The target was a peroxiredoxin-like family protein from an uncultured Clostridium species. Its binding site spanned several helices and adjoining loops, mixing nonpolar side chains with polar and charged ones.

Target sequence: MSLTKKLEILASQSKEKMPEETLKTFMAFTQELKNSDIEKNALKIGDKAPKFSLKNAYGKVISSDELLKDGPLVINFYRGKWCPYCNLELQEYAARVNEIKALGANFVAISPELPDNEVSSDIAFEILSDTENRLAKLFKIAFELNTEVKELYTKFGFDLTVKNGYDKFELPVPATYIIDKDYNIKLSFVNVDYTKRLDINDVIKELENLKK

Starting nanobody: QVQLQESGGGLVQAGGSLTLSCAVSGLTDSIKIVGWFRQAPGKEREFVAAINWKLGFKYYTDSVKGRFTISRDNAKNTVFLQMNSLKPEDTAVYYCAAAKELLEPFMYRPENFDYWGQGTQVTVSS

Predicted complex (target, then binder):
Amino acid sequence: MSLTKKLEILASQSKEKMPEETLKTFMAFTQELKNSDIEKNALKIGDKAPKFSLKNAYGKVISSDELLKDGPLVINFYRGKWCPYCNLELQEYAARVNEIKALGANFVAISPELPDNEVSSDIAFEILSDTENRLAKLFKIAFELNTEVKELYTKFGFDLTVKNGYDKFELPVPATYIIDKDYNIKLSFVNVDYTKRLDINDVIKELENLKK
Amino acid sequence: QVQLQESGGGLVQAGGSLTLSCAVSGLTDSIKIVGWFRQAPGKEREFVAAINWKLGFKYYTDSVKGRFTISRDNAKNTVFLQMNSLKPEDTAVYYCAAAKELLEPFMYRPENFDYWGQGTQVTVSS
């Protein structure tokens, strides 16, 4: 079963179980983001990606130059380990990252969460902390939650500012990029609907095309 | 098809510590989340902590943040709740629960969990 299909099932199940007012609040904010042109303004194919150096889960600094040493880099921006769609996406990449590496590419996952997270050591790719969304801002994919969503999360005991060590309720739009060794963006997927992610099969197809 | 058995409850003085265990058996590949709920006398069952079964991501309710730690021993299919700095307000029956699906943060509610243990009593004396 593809990542796309698994995400569709998860989204459908979640929406059936979600209180109606909660669902309306998230849907309204998604529409607000669609109207904000953030997808239109995000970095895309033909742009240069910025260089970066970010801490991994254990506090070690990892550079984009090192990640690109042997070939293209797949960059996956996600919201955090608290997000079930991000969980599912990371599980699927963990199961398939060797296919990416067999095509001469590397994979990295990036979120605003602080480095001292408790991610499984079985993950065979770097997970990097983009503190204060500094890199996401350069990709033009960072946004702040509206008042209604902030209040909803606070009511349920979910404090994004504690998880990210930053006093704004700010997140990246979930996004997947492929960049080459010259920092040219070869693939971009940016979707304000946080339940949507690029299928790993499409990542593999693009990496195959780049080897031609 | 999934069975959950709690252990480790008991009586403890305020400021003390307890470790709860949840043995998970049966079709364990079908579960995505294991967590702990608690129910104080006269109150509704409330979420305490959860762990993602595959990746080990952890989630806590605010009132236990910094005091409780959830963990998993993959070799034994056992989930632990380490409870430190216990308060009389932590007195409750603690239930282990498992869900077949990943959940949004606000969906950590009893109706969204598919399997339940029978509970273990924790009593914190002042």

Structures and outcomes were computed rather than measured, so every effect on binding is a prediction. Numbering runs sequentially along each chain, without an antibody scheme. The nanobody initially engaged the target mainly through CDR2 and CDR3. Each candidate was made from, and compared with, the best design so far, called the incumbent.

F57T, in CDR2, came out behind in the prediction. Phe57 had rested against the target's Lys81, Asn87 and Leu90. Threonine added a hydrogen bond to Asn87 but no longer reached Leu90, suggesting that a small polar group was a poor substitute for the broad ring.

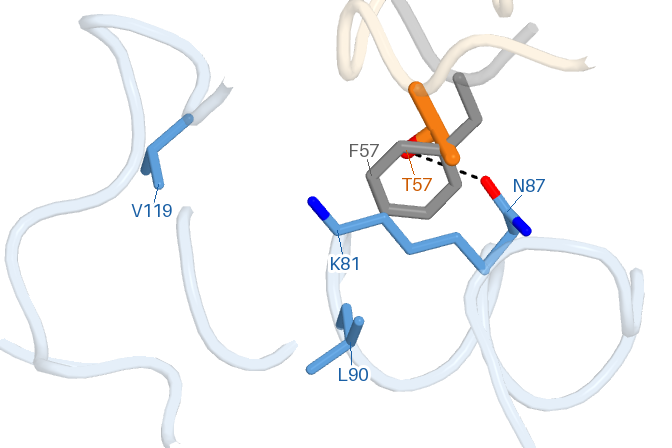
F57T beside the target's Lys81, Asn87 and Leu90, with the old side chain gray, the new one orange and target residues blue. In every panel, a dashed line is a polar contact in that particular model; the text follows the consensus of the predictions, so the two can differ.

K54T/K58R/P105G left predicted affinity about level, and the incumbent stayed. In CDR2, Thr54 still touched the target's Gln91, while Arg58 lost lysine's salt bridge to Glu118 but made a backbone hydrogen bond to Lys81. In CDR3, Gly105 exchanged proline's packing on the target's Trp82 and Phe158 for a backbone bond to Trp82. Gains and losses may have cancelled.

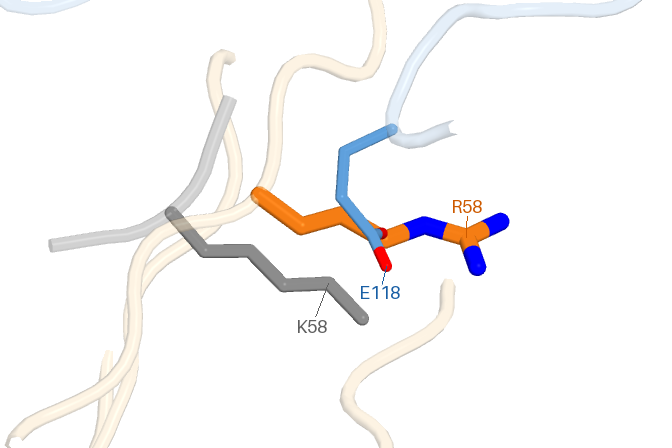
K58R beside the target's Glu118.

With F57Y/L102S/R109A, predicted affinity fell sharply. Tyr57 lost the target's Leu90, and in CDR3 serine barely reached the surface where Leu102 had covered Pro84 and Leu88. Arg109 had only grazed the target, so lost nonpolar packing at the other two positions seemed the likelier cause.

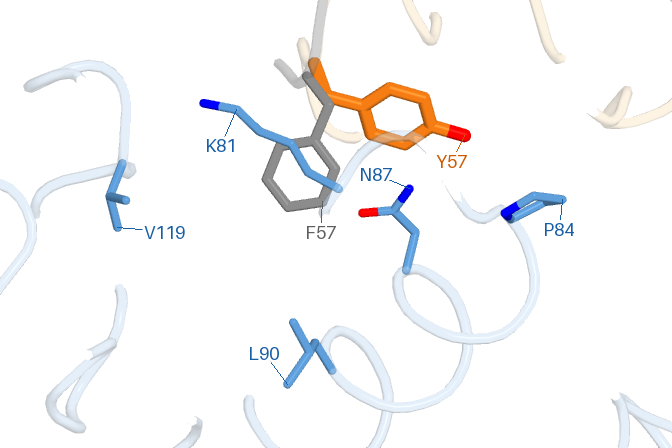
F57Y near the target's Lys81, Asn87 and Leu90.

F106K made the nanobody less likely to bind, by the model. Phe106 in CDR3 had lain among the target's Met18, Thr22, Phe26 and Phe156, and lysine kept only Phe156. A positive charge may have been unwelcome here, although the contacts showed no direct repulsion.

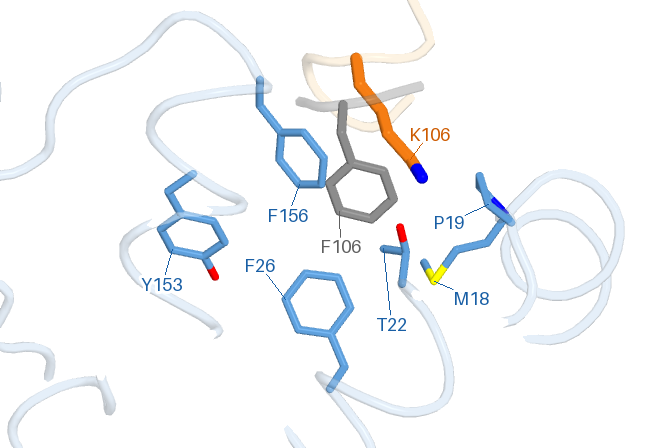
F106K among the target's Met18, Thr22, Phe26 and Phe156.

F57S/L102W/R109K lowered predicted affinity. Ser57 retained only the target's Lys81, Trp102 reached Leu10 and Asn87 but left Leu88, and Lys109 made no lasting contact. The binder's Asn52 also lost its hydrogen bond to the target's Asn87. A thinner CDR2 contact may have contributed.

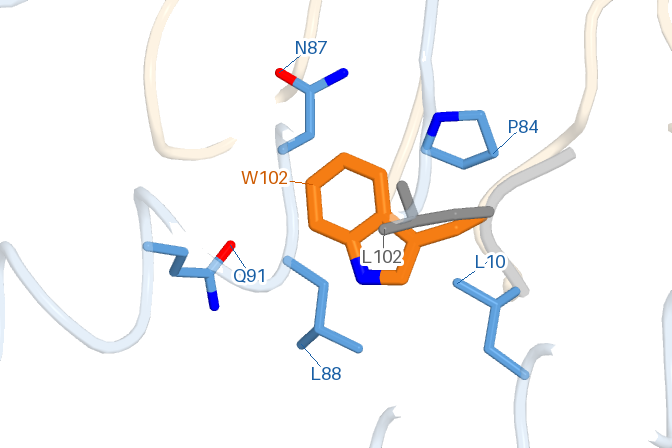
L102W near the target's Leu10, Pro84, Asn87 and Leu88.

G56K/F57H made little difference to the prediction and was not kept. Position 56 had no stable contact before or after. His57 lost the target's Leu90 but stayed against Lys81 and hydrogen-bonded to Asn87. Threonine had made that bond too, so histidine's flat ring may have been what preserved the fit.

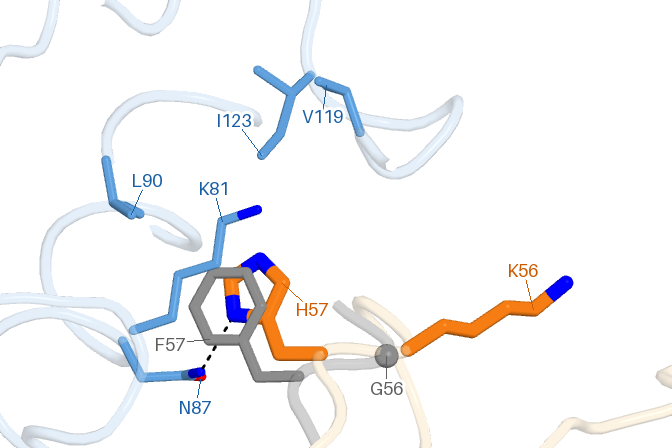
G56K/F57H near the target's Lys81, Asn87 and Leu90.

L55I/L102V came out far behind in the prediction. Ile55 touched the same target residues as leucine had, Leu90, Gln91 and Ile123, while the shorter Val102 lost Leu88. Both new side chains branch close to the backbone and may have fitted awkwardly, but the contacts hardly explained so large a drop.

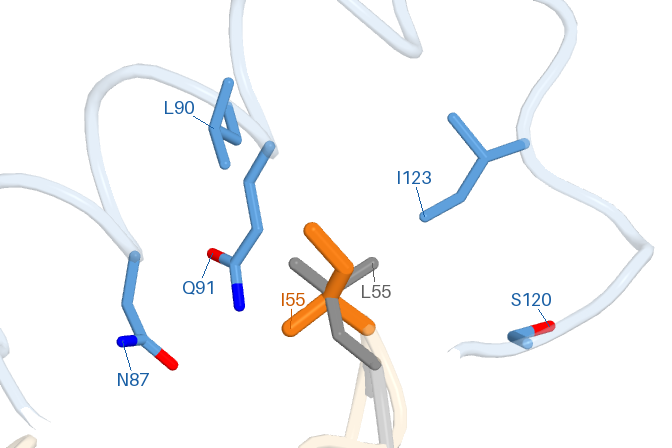
L55I beside the target's Leu90, Gln91 and Ile123.

For F57I/Y59A, the model made binding much less likely. Ile57 held only the target's Lys81, and alanine gave up the contacts of CDR2's Tyr59 with Phe158 and Lys163. Removing both aromatic rings probably left too little surface against the target.

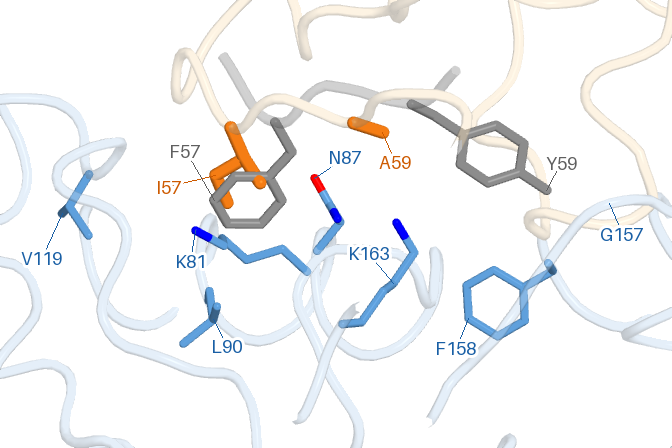
F57I/Y59A with the target's Lys81, Asn87, Leu90, Phe158 and Lys163.

Predicted affinity fell with F57Y/Y59D/E104R. Tyr57 shifted away from the target's Asn87 and Leu90 toward Trp82 and Lys163, and Asp59 made no lasting contact. In CDR3, Arg104 kept glutamate's contacts with the target's Pro84 and Tyr194 and added Met18 and Phe26, but brought its charge near Arg79. That repulsion or the loss of Tyr59 could have outweighed the extra packing.

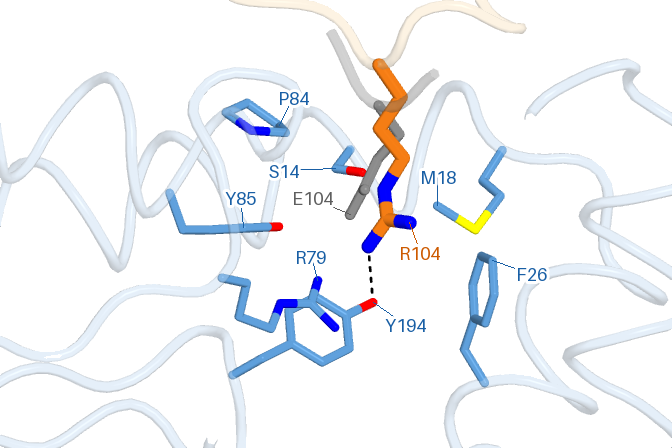
E104R among the target's Met18, Phe26, Arg79, Pro84 and Tyr194.

L102W alone came out roughly even in the prediction, leaving the incumbent in place. Tryptophan kept the target's Pro84 and Leu88 and added Leu10, Asn87 and Gln91, while the binder's Phe57 slipped off Asn87. There appeared to be room for a large ring, though filling it brought no clear gain.

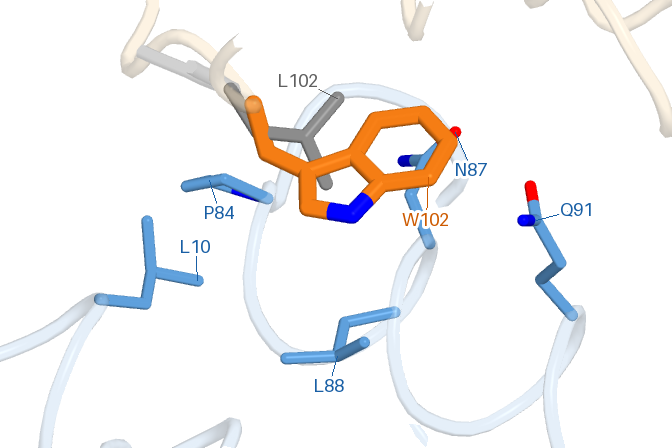
L102W against the target's Leu10, Pro84, Asn87, Leu88 and Gln91.

F106D raised predicted affinity and became the incumbent. Like lysine, aspartate kept only the target's Phe156, so lost packing could not account for their opposite outcomes. The nanobody shifted, and its Lys58 and Tyr59 gained hydrogen bonds to the target's Lys81. The new pose or the negative charge may have helped, but the contacts gave no clear explanation.

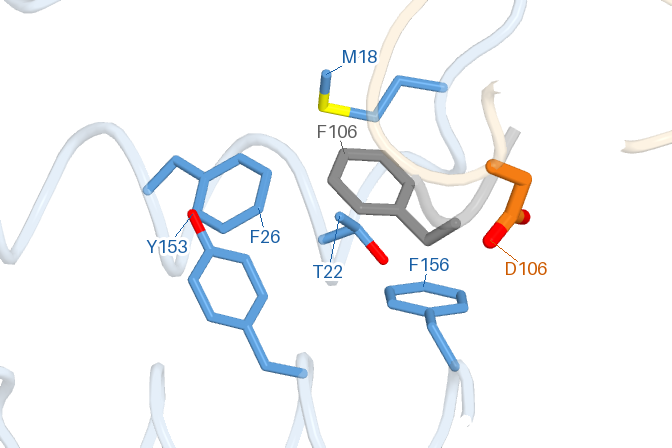
F106D among the target's Met18, Thr22, Phe26 and Phe156.

Y59F/E104P put the candidate far behind in the prediction. In the new incumbent, Tyr59 had hydrogen-bonded to the target's Asn87 and the Lys81 backbone, which phenylalanine could not do without a hydroxyl. Glu104 had bonded to the target's Ser14, Tyr85 and Tyr194, whereas proline merely touched Pro84. The pose moved, and the loss of both sets of polar anchors was the probable cause.

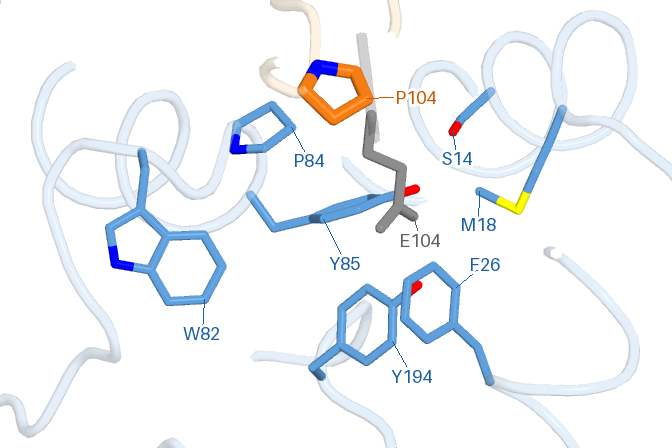
E104P near the target's Ser14, Pro84, Tyr85 and Tyr194.

L55G caused a large fall in predicted affinity. Leu55 had nestled against the target's Leu90 and Gln91 and made a backbone hydrogen bond with Ser120. Glycine barely brushed the surface, and the nanobody shifted. Leucine's side chain probably helped seat CDR2.

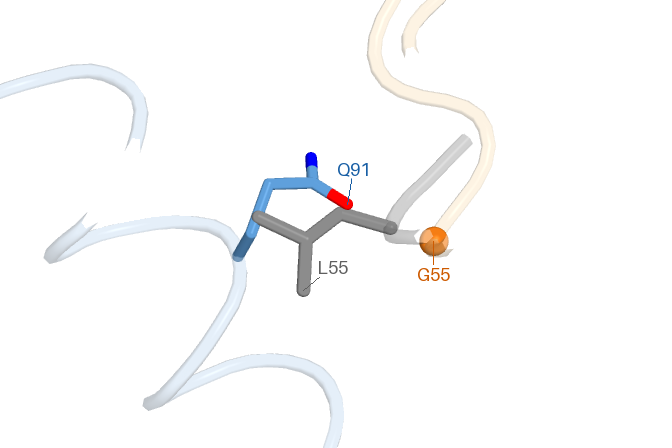
L55G beside the target's Gln91, with the old binder laid onto the new pose.

L102N/E104I was much less likely to bind, by the model. Asn102 exchanged packing on the target's Pro84 and Asn87 for a hydrogen bond to Gln91. Ile104 touched only Pro84 and lacked glutamate's hydrogen bonds. Both substitutions appeared to loosen the hold of CDR3.

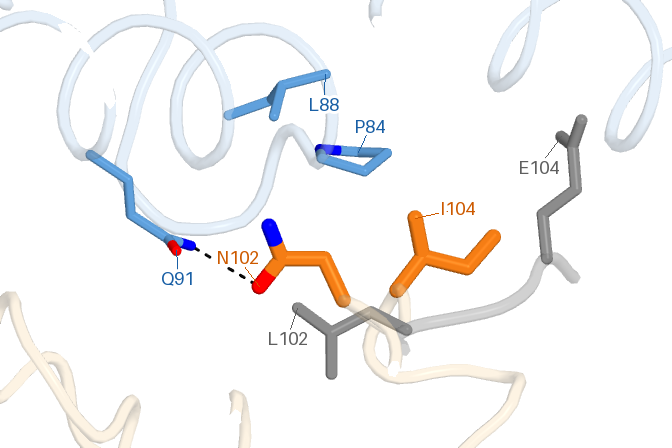
L102N/E104I near the target's Pro84, Leu88 and Gln91, with the old binder laid onto the new pose.

K54S/L102F came out ahead in the prediction and was carried forward. Ser54 hydrogen-bonded to the target's Gln91, which lysine had only leaned on. Phe102 kept Pro84 and Asn87 and extended over Leu88 and Gln91. Its ring plausibly suited this stretch of helix, though the two effects could not be separated.

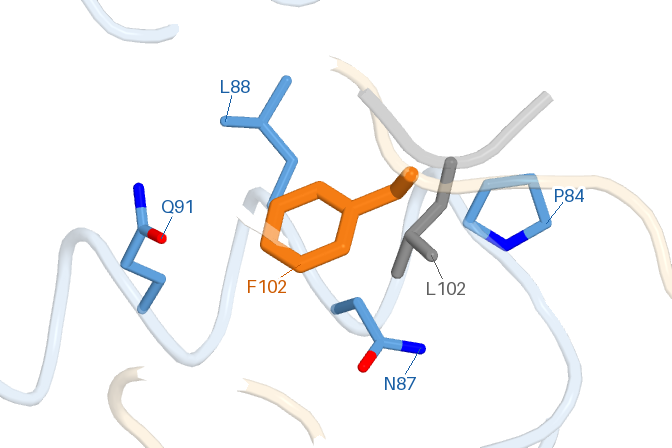
L102F against the target's Pro84, Asn87, Leu88 and Gln91.

S54T left predicted affinity essentially unchanged, so serine stayed. Threonine lay against the target's Gln91 without serine's hydrogen bond, suggesting that the bond mattered little or was easily replaced.

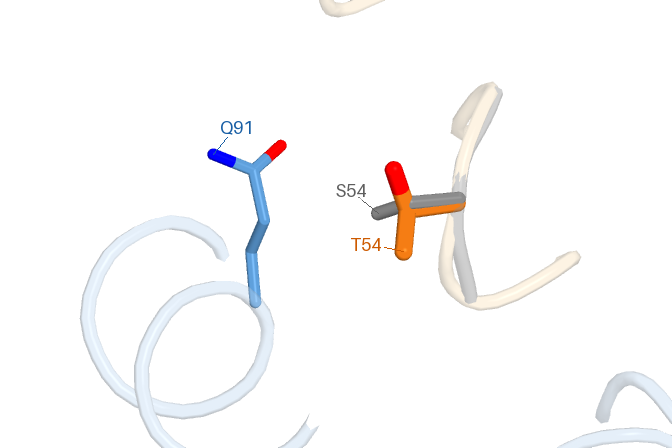
S54T beside the target's Gln91.

Predicted affinity rose with F57W/E104W/D106F, which became the incumbent. Trp57 kept the target's Lys81 and Leu90, left Ile127, and added Tyr78, Asn87 and Val119. Trp104 gave up a hydrogen bond to the target's Ser14 but spread from Pro84 across Met18, Phe26, Trp82 and Tyr194. The restored Phe106 touched Met18 as well as Phe156. Broader burial of nonpolar surface probably helped, although no substitution could be credited alone.

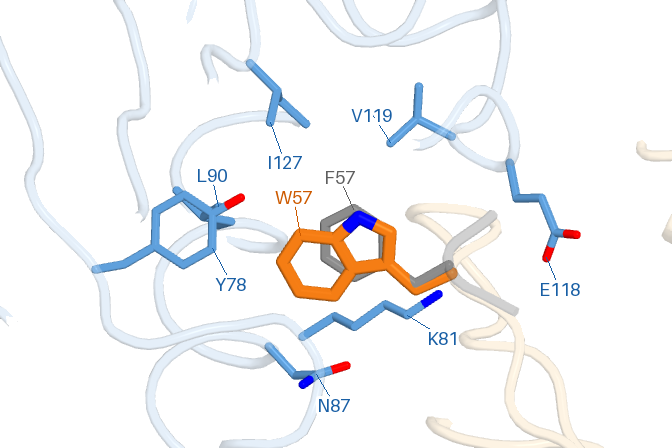
F57W among the target's Tyr78, Lys81, Asn87, Leu90 and Val119.

That candidate was the best overall. It differed from the start by K54S/F57W/L102F/E104W and came out far ahead of it in the prediction, with a confidently modelled interface.

Final nanobody: QVQLQESGGGLVQAGGSLTLSCAVSGLTDSIKIVGWFRQAPGKEREFVAAINWSLGWKYYTDSVKGRFTISRDNAKNTVFLQMNSLKPEDTAVYYCAAAKEFLWPFMYRPENFDYWGQGTQVTVSS

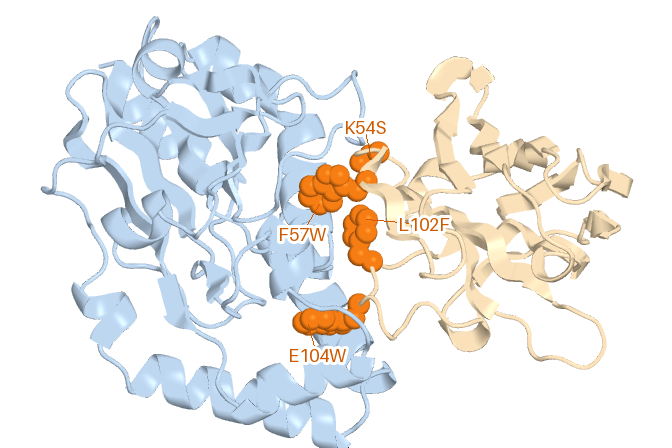
The final complex, with the target pale blue, the binder pale orange and side chains that differ from the start as orange spheres.

In CDR2, the predictions favored leucine at 55 against the target's Leu90, Gln91 and Ile123, a broad ring such as tryptophan at 57 between Lys81 and Leu90, and tyrosine at 59 to bond with Asn87 and the Lys81 backbone. In CDR3, they favored phenylalanine at 102 over the target's Pro84 and Leu88, together with tryptophan at 104 among Met18, Phe26, Trp82 and Tyr194. Position 106 depended on context, with aspartate preferred in one background and phenylalanine present in the best design, while 54 was tolerant. By the model, the things to avoid were glycine at 55, nonaromatic residues at 57 and lysine at 106. Candidates that replaced Tyr59, shrank 102, or put proline, isoleucine or arginine at 104 also fell behind, though always alongside other substitutions.